Researcher: The target is UDP-N-acetylmuramoyl-tripeptide--D-alanyl-D-alanine ligase, possibly just one domain of it, from an unclassified Candidatus Bipolaricaulota bacterium. The binder is an antibody Fv, numbered sequentially along each chain.

Target sequence: MRRRAVLLGDMLDLGPREGELHREAVSLMVRMGVDVLYAYGPRTSRAWNAVWKGEGMASEELDPLLERIREDLRGAPALLLVKGSRGMALERAVEALRE

Starting heavy and light chains: VH: DVQLQESGPSLVKPSQTLSLTCSVTGDSVRSRYWSWIRKFPGNRLEYMGFVRYGDFTYYNPSLKSRISITRDTSKNQYYLDLNSVTTEDTATYYCANRAGGYWGQGTLVTVSA VL: DIVLTQSPATLSVTPGNSVSLSCRASQSIGDNLHWYQQKSHESPRLLIKYASKSISGIPSRFSGSGSGTDFTLSINSVETEDFGMYFCQQLVQTLRTFGGGTKLEIK

Predicted starting complex, target first:
């Protein structure tokens, strides 16, 4: 019954292959059997839209994503993995979700 | 059970400030995101903005120079101030939580000379 | 900004028949769409969250479907109390936007 969720933010400064690398990151989430994928930032959102077919949300804005995560994970046990470049300031997301 | 109630004037003159109060019962205004939304004649809905815990605010860019949303946790109320109104601001104003599950009954505000 | 286009603008129906209301987004929003009902002289009421998720207290004749850019609200066997306005709302941006609405009226 434990859902495995990932909040994935943009990987910055990847050069011309950034689109491919983001699609590869989302494809890894598919292969690992992630149940819910949240994409934060324009790069990850494009990859999410192209590759991800499961539950979750993509947004370039953090507040809508946090609102969705709280709604989706309320009332049930879940694991949330947060990953992205330091420049995406995902620490705010972790603090907001711990409340 | 959460309930929201708008209060304020029903008639405001052009160039004045429209000020409305939302009274909240059944939950604390300290938590959640608290929104103002208006409906124009012709049934167009416009999201105006919100205030949330920590007094963080977000305003619709089209209103940003004129709008202020604040809260008073001791009174369990939050407020809308819209400056420099024109007849184009005539609408029914609603307070609501941002998730959309709880709405006030709405208050019609007419802006007229 | 994300524009939501609802169609038809007005839908006339005899009670007992079923209808479908359309909402189209100008760009993909995943399933981040709410449906609201607003009857005359009432405030909006949330009917469906996140395109297809039911809400306790909302009659089961209301259902939602779709993802990406095309969304449908279905009302099975319309009742007289269902007449009024229906709005979609996107939730992917901090600035929420609404569709222009569909008026459901008695035929």

What is the site like?

Modeller: It is highly charged. A helix presents Asp63, Pro64, Glu67, Arg68 and Glu71, beside a strand bearing Met57 and a loop bearing Glu61. Every structure and verdict here is a prediction about the interface, with no experiment behind it.

Researcher: How does a mutant with heavy Phe56Lys in CDR-H2, light Asp31Gln in CDR-L1 and light Thr94Lys in CDR-L3 fare?

Modeller: It is far inferior to the start by the score, with no reliable pose. Originally, heavy Phe56 grazes the target's Asp63, light Asp31 forms a salt bridge with Arg68, and light Thr94 hydrogen-bonds to Glu61. Disturbing those polar pairings could be costly, but no one swap can be blamed.

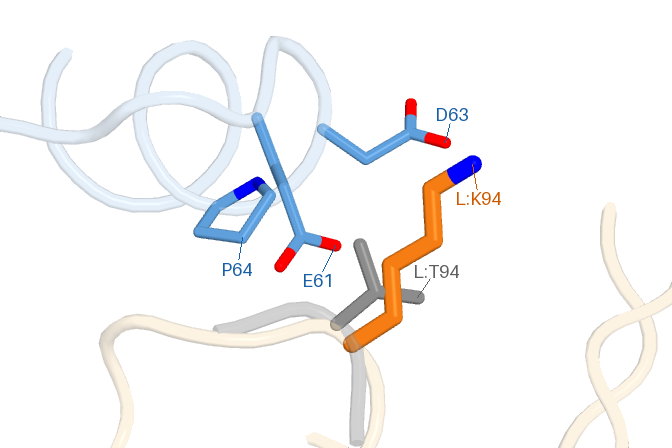
Light Thr94Lys is overlaid on the earlier pose near Glu61, Asp63 and Pro64, with the old side chain gray, the new one orange and target residues blue. Here and below, any dashes link polar atoms that lie close in one sampled model; the text counts only contacts that most of the models share.

Researcher: What about heavy Arg98Asn in CDR-H3, light Ser28Pro in CDR-L1 and light Tyr50Asn in CDR-L2?

Modeller: That mutant is also far inferior, and its placement is uncertain. In the incumbent, still the starting design, heavy Arg98 pairs with the target's Glu67, light Tyr50 lies against Arg68 and Glu71, and light Ser28 has no lasting contact. The three effects can't be separated.

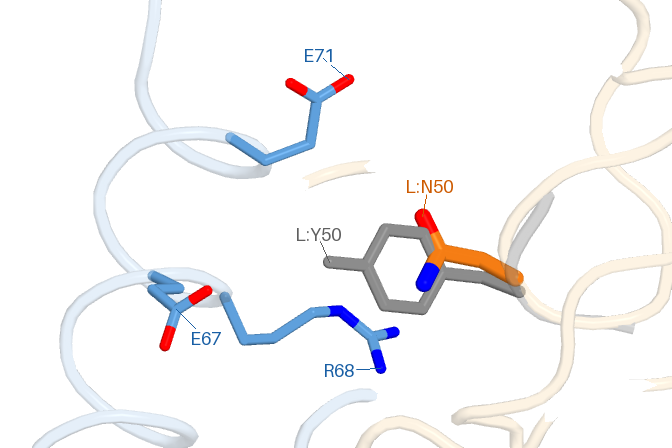
Light Tyr50Asn is overlaid on the earlier pose beside the target's Glu67, Arg68 and Glu71.

Researcher: And heavy Tyr33Val, in CDR-H1?

Modeller: It is superior by the score and becomes the incumbent. Tyrosine hydrogen-bonds to the target's Asp63, whereas valine makes no steady contact. However, light Asn32 gains a hydrogen bond to the Gly56 backbone, and two like-charge approaches disappear: heavy Arg52 to Arg92, and light Lys49 to Arg74. The smaller side chain may let the antibody settle more comfortably.

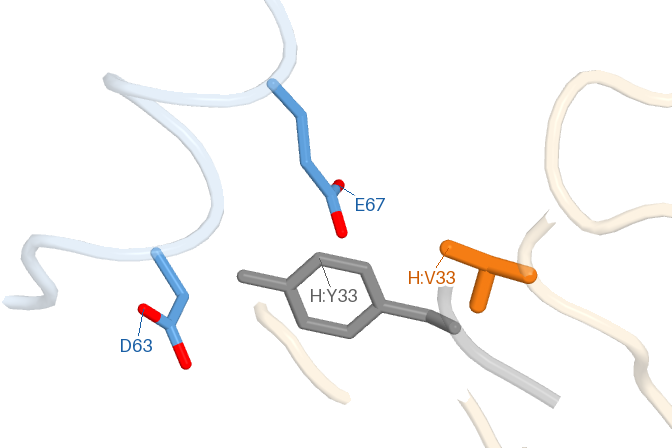
Heavy Tyr33Val is shown with the target's Asp63 and Glu67.

Researcher: What does light Leu91Glu do in CDR-L3?

Modeller: It leaves the mutant far inferior, without a dependable pose. Leucine only brushes the target's Met57 and Pro64, so lost contacts explain little. A charge may be unwelcome beside those nonpolar groups.

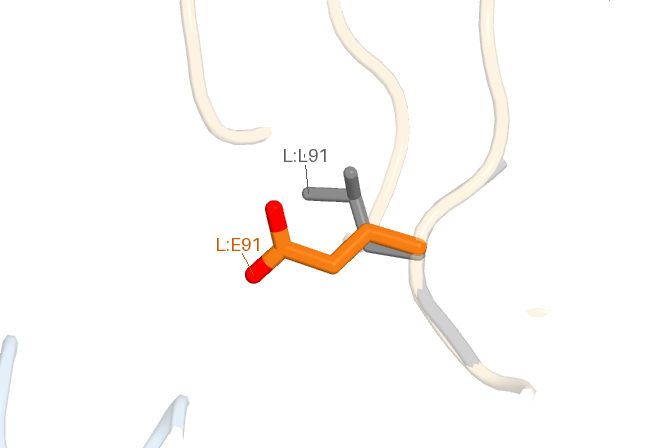
Light Leu91Glu is overlaid on the earlier pose, with no target residue near enough to draw.

Researcher: Suppose the swap is light Asp31Leu.

Modeller: The score puts it far below the incumbent, and no convincing pose emerges. Aspartate sits near the like-charged Glu55 of the target but bridges to Arg68. Leucine can neither pair with a charge nor hydrogen-bond, which suggests the bridge outweighs the repulsion.

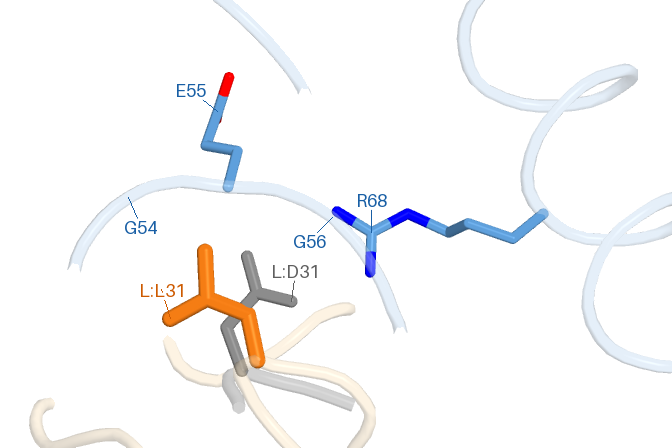
Light Asp31Leu is overlaid on the earlier pose near the target's Gly54, Glu55, Gly56 and Arg68.

Researcher: How about light Ser28Gly and Gly30Asp in CDR-L1, together with light Thr94Leu?

Modeller: This combination is far inferior and cannot be placed with confidence. In the incumbent, light Ser28 hydrogen-bonds to the target's Asn49, Gly30 skims Trp48, and Thr94 bonds to Glu61. Two hydroxyls go and a charge arrives, and any of these might matter.

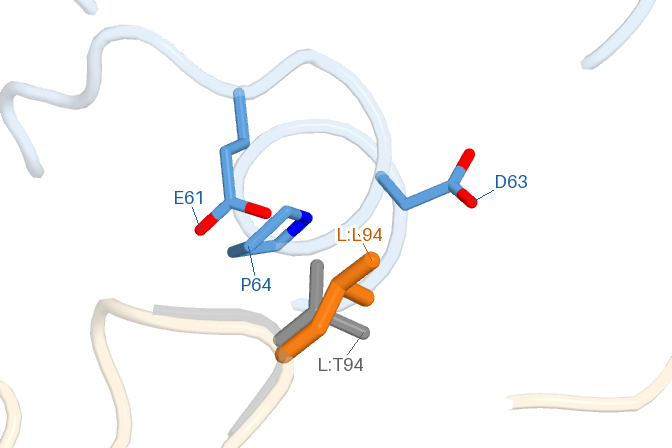
Light Thr94Leu is overlaid on the earlier pose beside the target's Glu61, Asp63 and Pro64.

Researcher: What happens with heavy Arg98Asn by itself?

Modeller: By the score it is superior, so it joins heavy Val33 in the incumbent. Asparagine still rests against the target's Glu67, with a hydrogen bond replacing the salt bridge. Heavy Ala99 gains a backbone bond to Glu67, and heavy Tyr53 meets Glu99. Against that, the light chain loses bonds to Gly56 and Ser59, and heavy Arg32 nears the like-charged Arg74.

The shorter side chain plausibly lets CDR-H3 draw closer. The earlier triple containing this swap presumably suffers from its other swaps or from retaining heavy Tyr33.

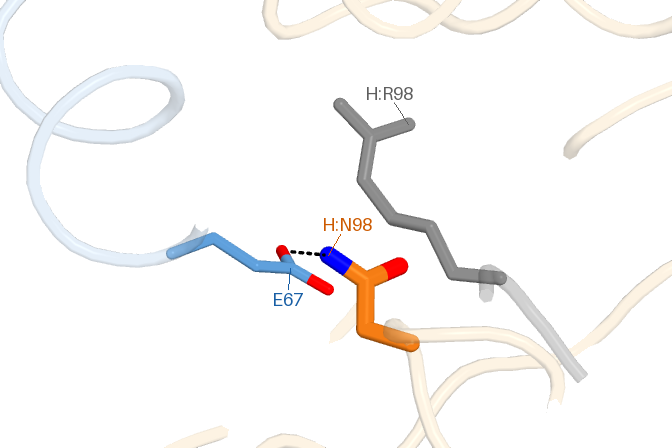
Heavy Arg98Asn is shown with the target's Glu67.

Researcher: Take heavy Arg52Asn in CDR-H2, heavy Ala99Glu in CDR-H3 and light Asn32Phe in CDR-L1.

Modeller: Together they prove far inferior, with no trustworthy pose. In the incumbent, heavy Arg52 bridges to the target's Asp63, heavy Ala99 touches Glu67 and Glu71, and light Asn32 lies against Met57 while bonding to Arg68. Two polar pairings are removed and an acid is put beside acids, so there are several suspects.

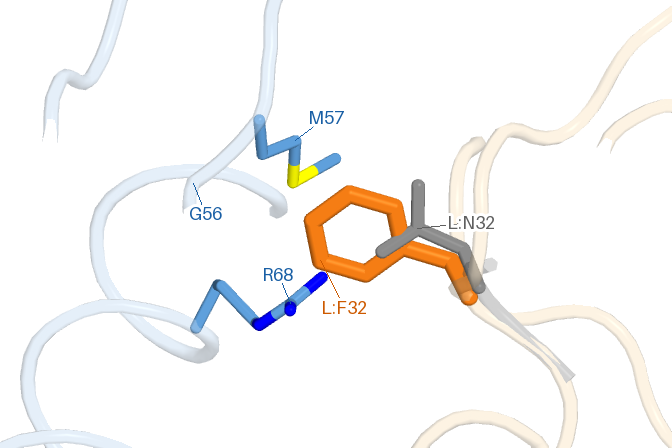
Light Asn32Phe is overlaid on the earlier pose near the target's Gly56, Met57 and Arg68.

Researcher: And heavy Arg52Tyr alone?

Modeller: The mutant scores as far inferior, and its pose is unreliable. Arginine pairs with the target's Asp63, despite being near Arg92 again. Tyrosine offers bulk and a hydroxyl, but no positive charge.

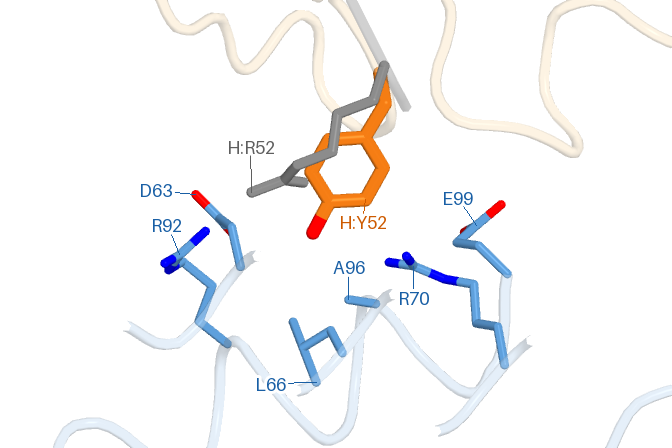
Heavy Arg52Tyr is shown among the target's Asp63, Leu66, Arg70, Arg92, Ala96 and Glu99.

Researcher: What about heavy Arg52Val?

Modeller: It too is far inferior, again lacking a credible pose. Valine is short and nonpolar, and cannot bridge to Asp63. Since large and small neutral replacements both fare badly, I infer that arginine's charge and reach matter.

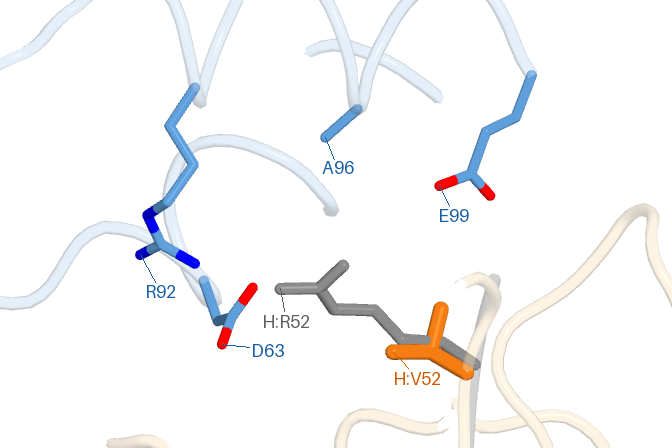
Heavy Arg52Val is overlaid on the earlier pose near the target's Asp63, Arg92, Ala96 and Glu99.

Researcher: How does light Thr94Val compare?

Modeller: It is inferior by the score. Valine has nearly threonine's shape, keeps the backbone hydrogen bond to the target's Glu61, and nestles against Glu61 and Pro64. The side-chain hydrogen bond is gone, so the hydroxyl seems worth more than that packing.

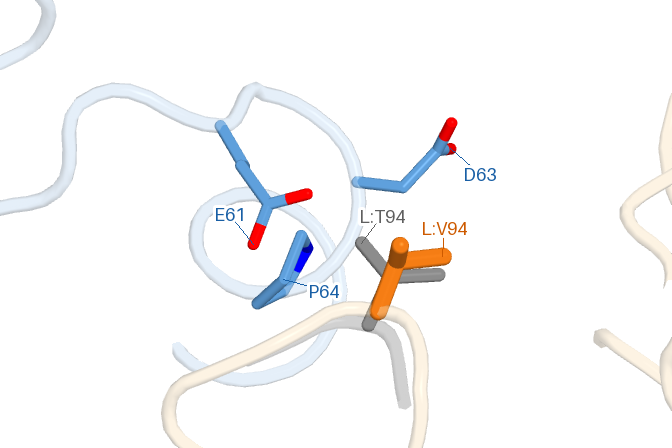
Light Thr94Val is shown with the target's Glu61, Asp63 and Pro64.

Researcher: And light Asp31Asn?

Modeller: The incumbent stays, as this mutant is inferior. The salt bridge to the target's Arg68 gives way to glancing contact with Arg68 and Gly56. Heavy Tyr53 picks up Ala96 and light Val92 regains its backbone bond to Ser59, apparently without compensating. Together with the leucine result, this points to a need for negative charge.

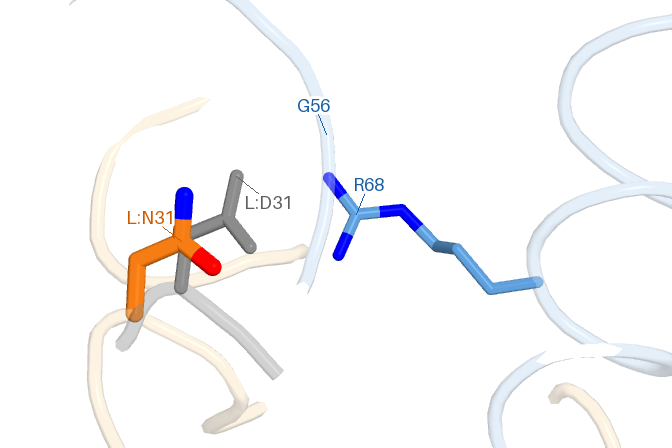
Light Asp31Asn is shown with the target's Gly56 and Arg68.

Researcher: What of light Gly30Asn in CDR-L1, with light Val92Leu and Gln93Lys in CDR-L3?

Modeller: The score rates this mutant superior, and all three swaps carry forward. Asn30 settles against the target's Trp48, where glycine has no steady contact. Leu92 brushes Met57, Ser59 and Pro64 as valine does, and adds Ala58. Lys93, like glutamine, only grazes Glu61 and Pro64, while heavy Ala99 loses its bond to Glu67. Extra packing or a positive charge near Glu61 may help, but neither is isolated.

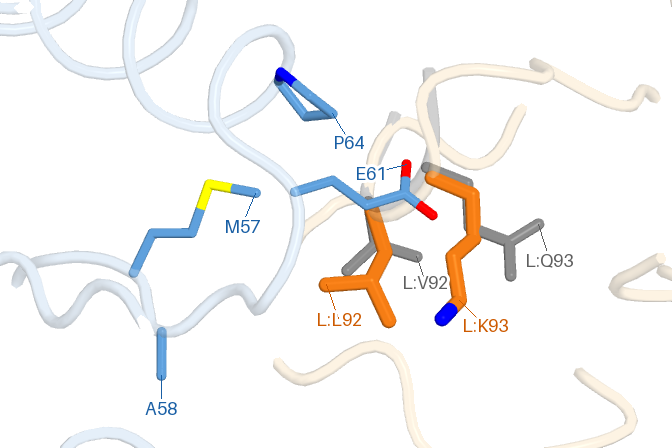
Light Val92Leu and Gln93Lys are shown with the target's Met57, Ala58, Glu61 and Pro64.

Researcher: Where does light Tyr50Glu land?

Modeller: It comes out inferior to the incumbent. Glutamate keeps tyrosine's contact with the target's Arg68 and adds a salt bridge, but also approaches the negative Asp72. That repulsion, or the loss of a broad ring against the arginine, probably outweighs the bridge.

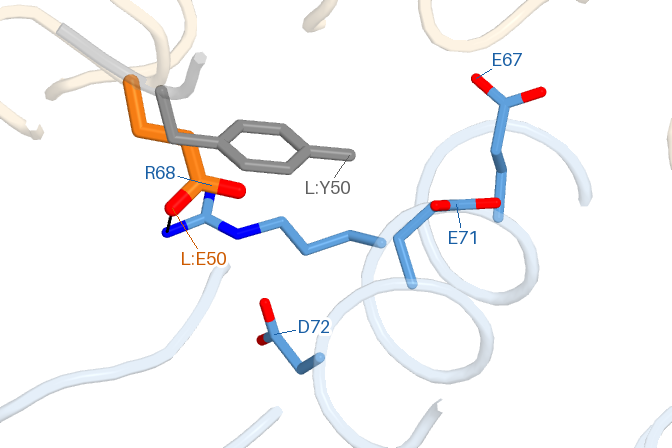
Light Tyr50Glu is shown with the target's Glu67, Arg68, Glu71 and Asp72.

Researcher: What does heavy Gly101Thr do in CDR-H3?

Modeller: The score is about level, so it isn't kept. Neither residue holds a contact with the target. Heavy Ala99 recovers its bond to Glu67 and light Lys49 bridges to Glu71, without evident benefit.

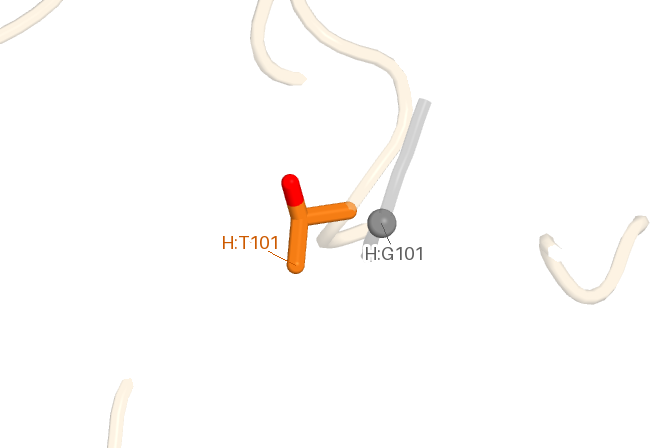
Heavy Gly101Thr is shown with no target residue near enough to draw.

Researcher: And heavy Arg30Thr, in CDR-H1?

Modeller: It roughly ties with the incumbent, which stays. Arginine has no persistent contact and threonine merely skims the target's Glu99, as suits a peripheral position.

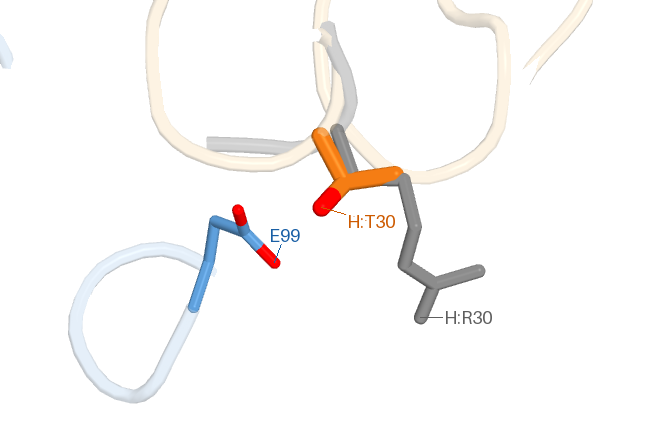
Heavy Arg30Thr is shown with the target's Glu99.

Researcher: How about light Ile55Val, in CDR-L2?

Modeller: The score is essentially unchanged, and isoleucine remains. Neither side chain engages the target, and the return of heavy Ala99's bond to Glu67 again brings no clear gain.

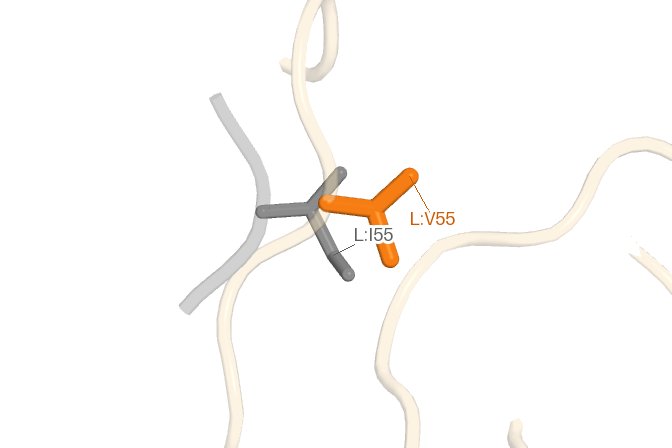
Light Ile55Val is shown with no target residue near enough to draw.

Researcher: And heavy Ser31Asn, in CDR-H1?

Modeller: It is comparable by the score and isn't adopted. One small polar residue replaces another, and neither makes steady contact with the target.

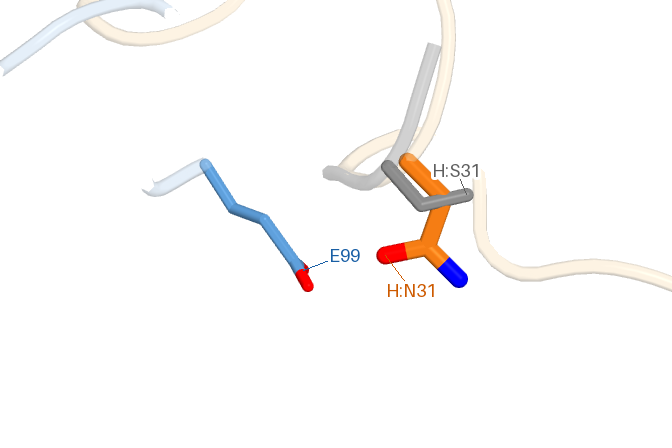
Heavy Ser31Asn is shown with the target's Glu99.

Researcher: Which design is best overall?

Modeller: The one carrying heavy Tyr33Val and Arg98Asn with light Gly30Asn, Val92Leu and Gln93Lys. It is far superior to the start by the score, and its interface is predicted with confidence.

Its chains are: VH: DVQLQESGPSLVKPSQTLSLTCSVTGDSVRSRVWSWIRKFPGNRLEYMGFVRYGDFTYYNPSLKSRISITRDTSKNQYYLDLNSVTTEDTATYYCANNAGGYWGQGTLVTVSA VL: DIVLTQSPATLSVTPGNSVSLSCRASQSINDNLHWYQQKSHESPRLLIKYASKSISGIPSRFSGSGSGTDFTLSINSVETEDFGMYFCQQLLKTLRTFGGGTKLEIK

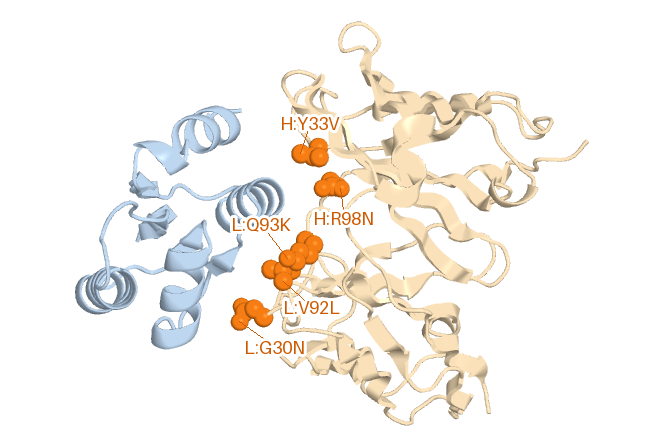
The final complex has the target in pale blue, the binder in pale orange, and side chains that differ from the start as orange spheres.

Researcher: What does this target want from a binder?

Modeller: The predictions favor arginine at heavy 52 for the target's Asp63, aspartate at light 31 for Arg68, and threonine's hydroxyl at light 94 for Glu61. Around Arg68, they also favor a tyrosine ring at light 50 over an acid. Light Asn32 bonds to Arg68, light Arg96 bridges to Glu67 and light Lys53 to Glu55, though none is varied alone.

They prefer compact side chains at two heavy positions: valine at 33, and asparagine at 98 facing Glu67. Light Asn30 against Trp48, Leu92 and Lys93 are favored as a set. Heavy 30, 31 and 101 and light 55 appear tolerant.

They argue against neutralizing heavy 52 or light 31, removing the hydroxyl at light 94, and placing glutamate at light 50 or 91. On this charged surface, a salt bridge is predicted to help only where its surroundings suit it.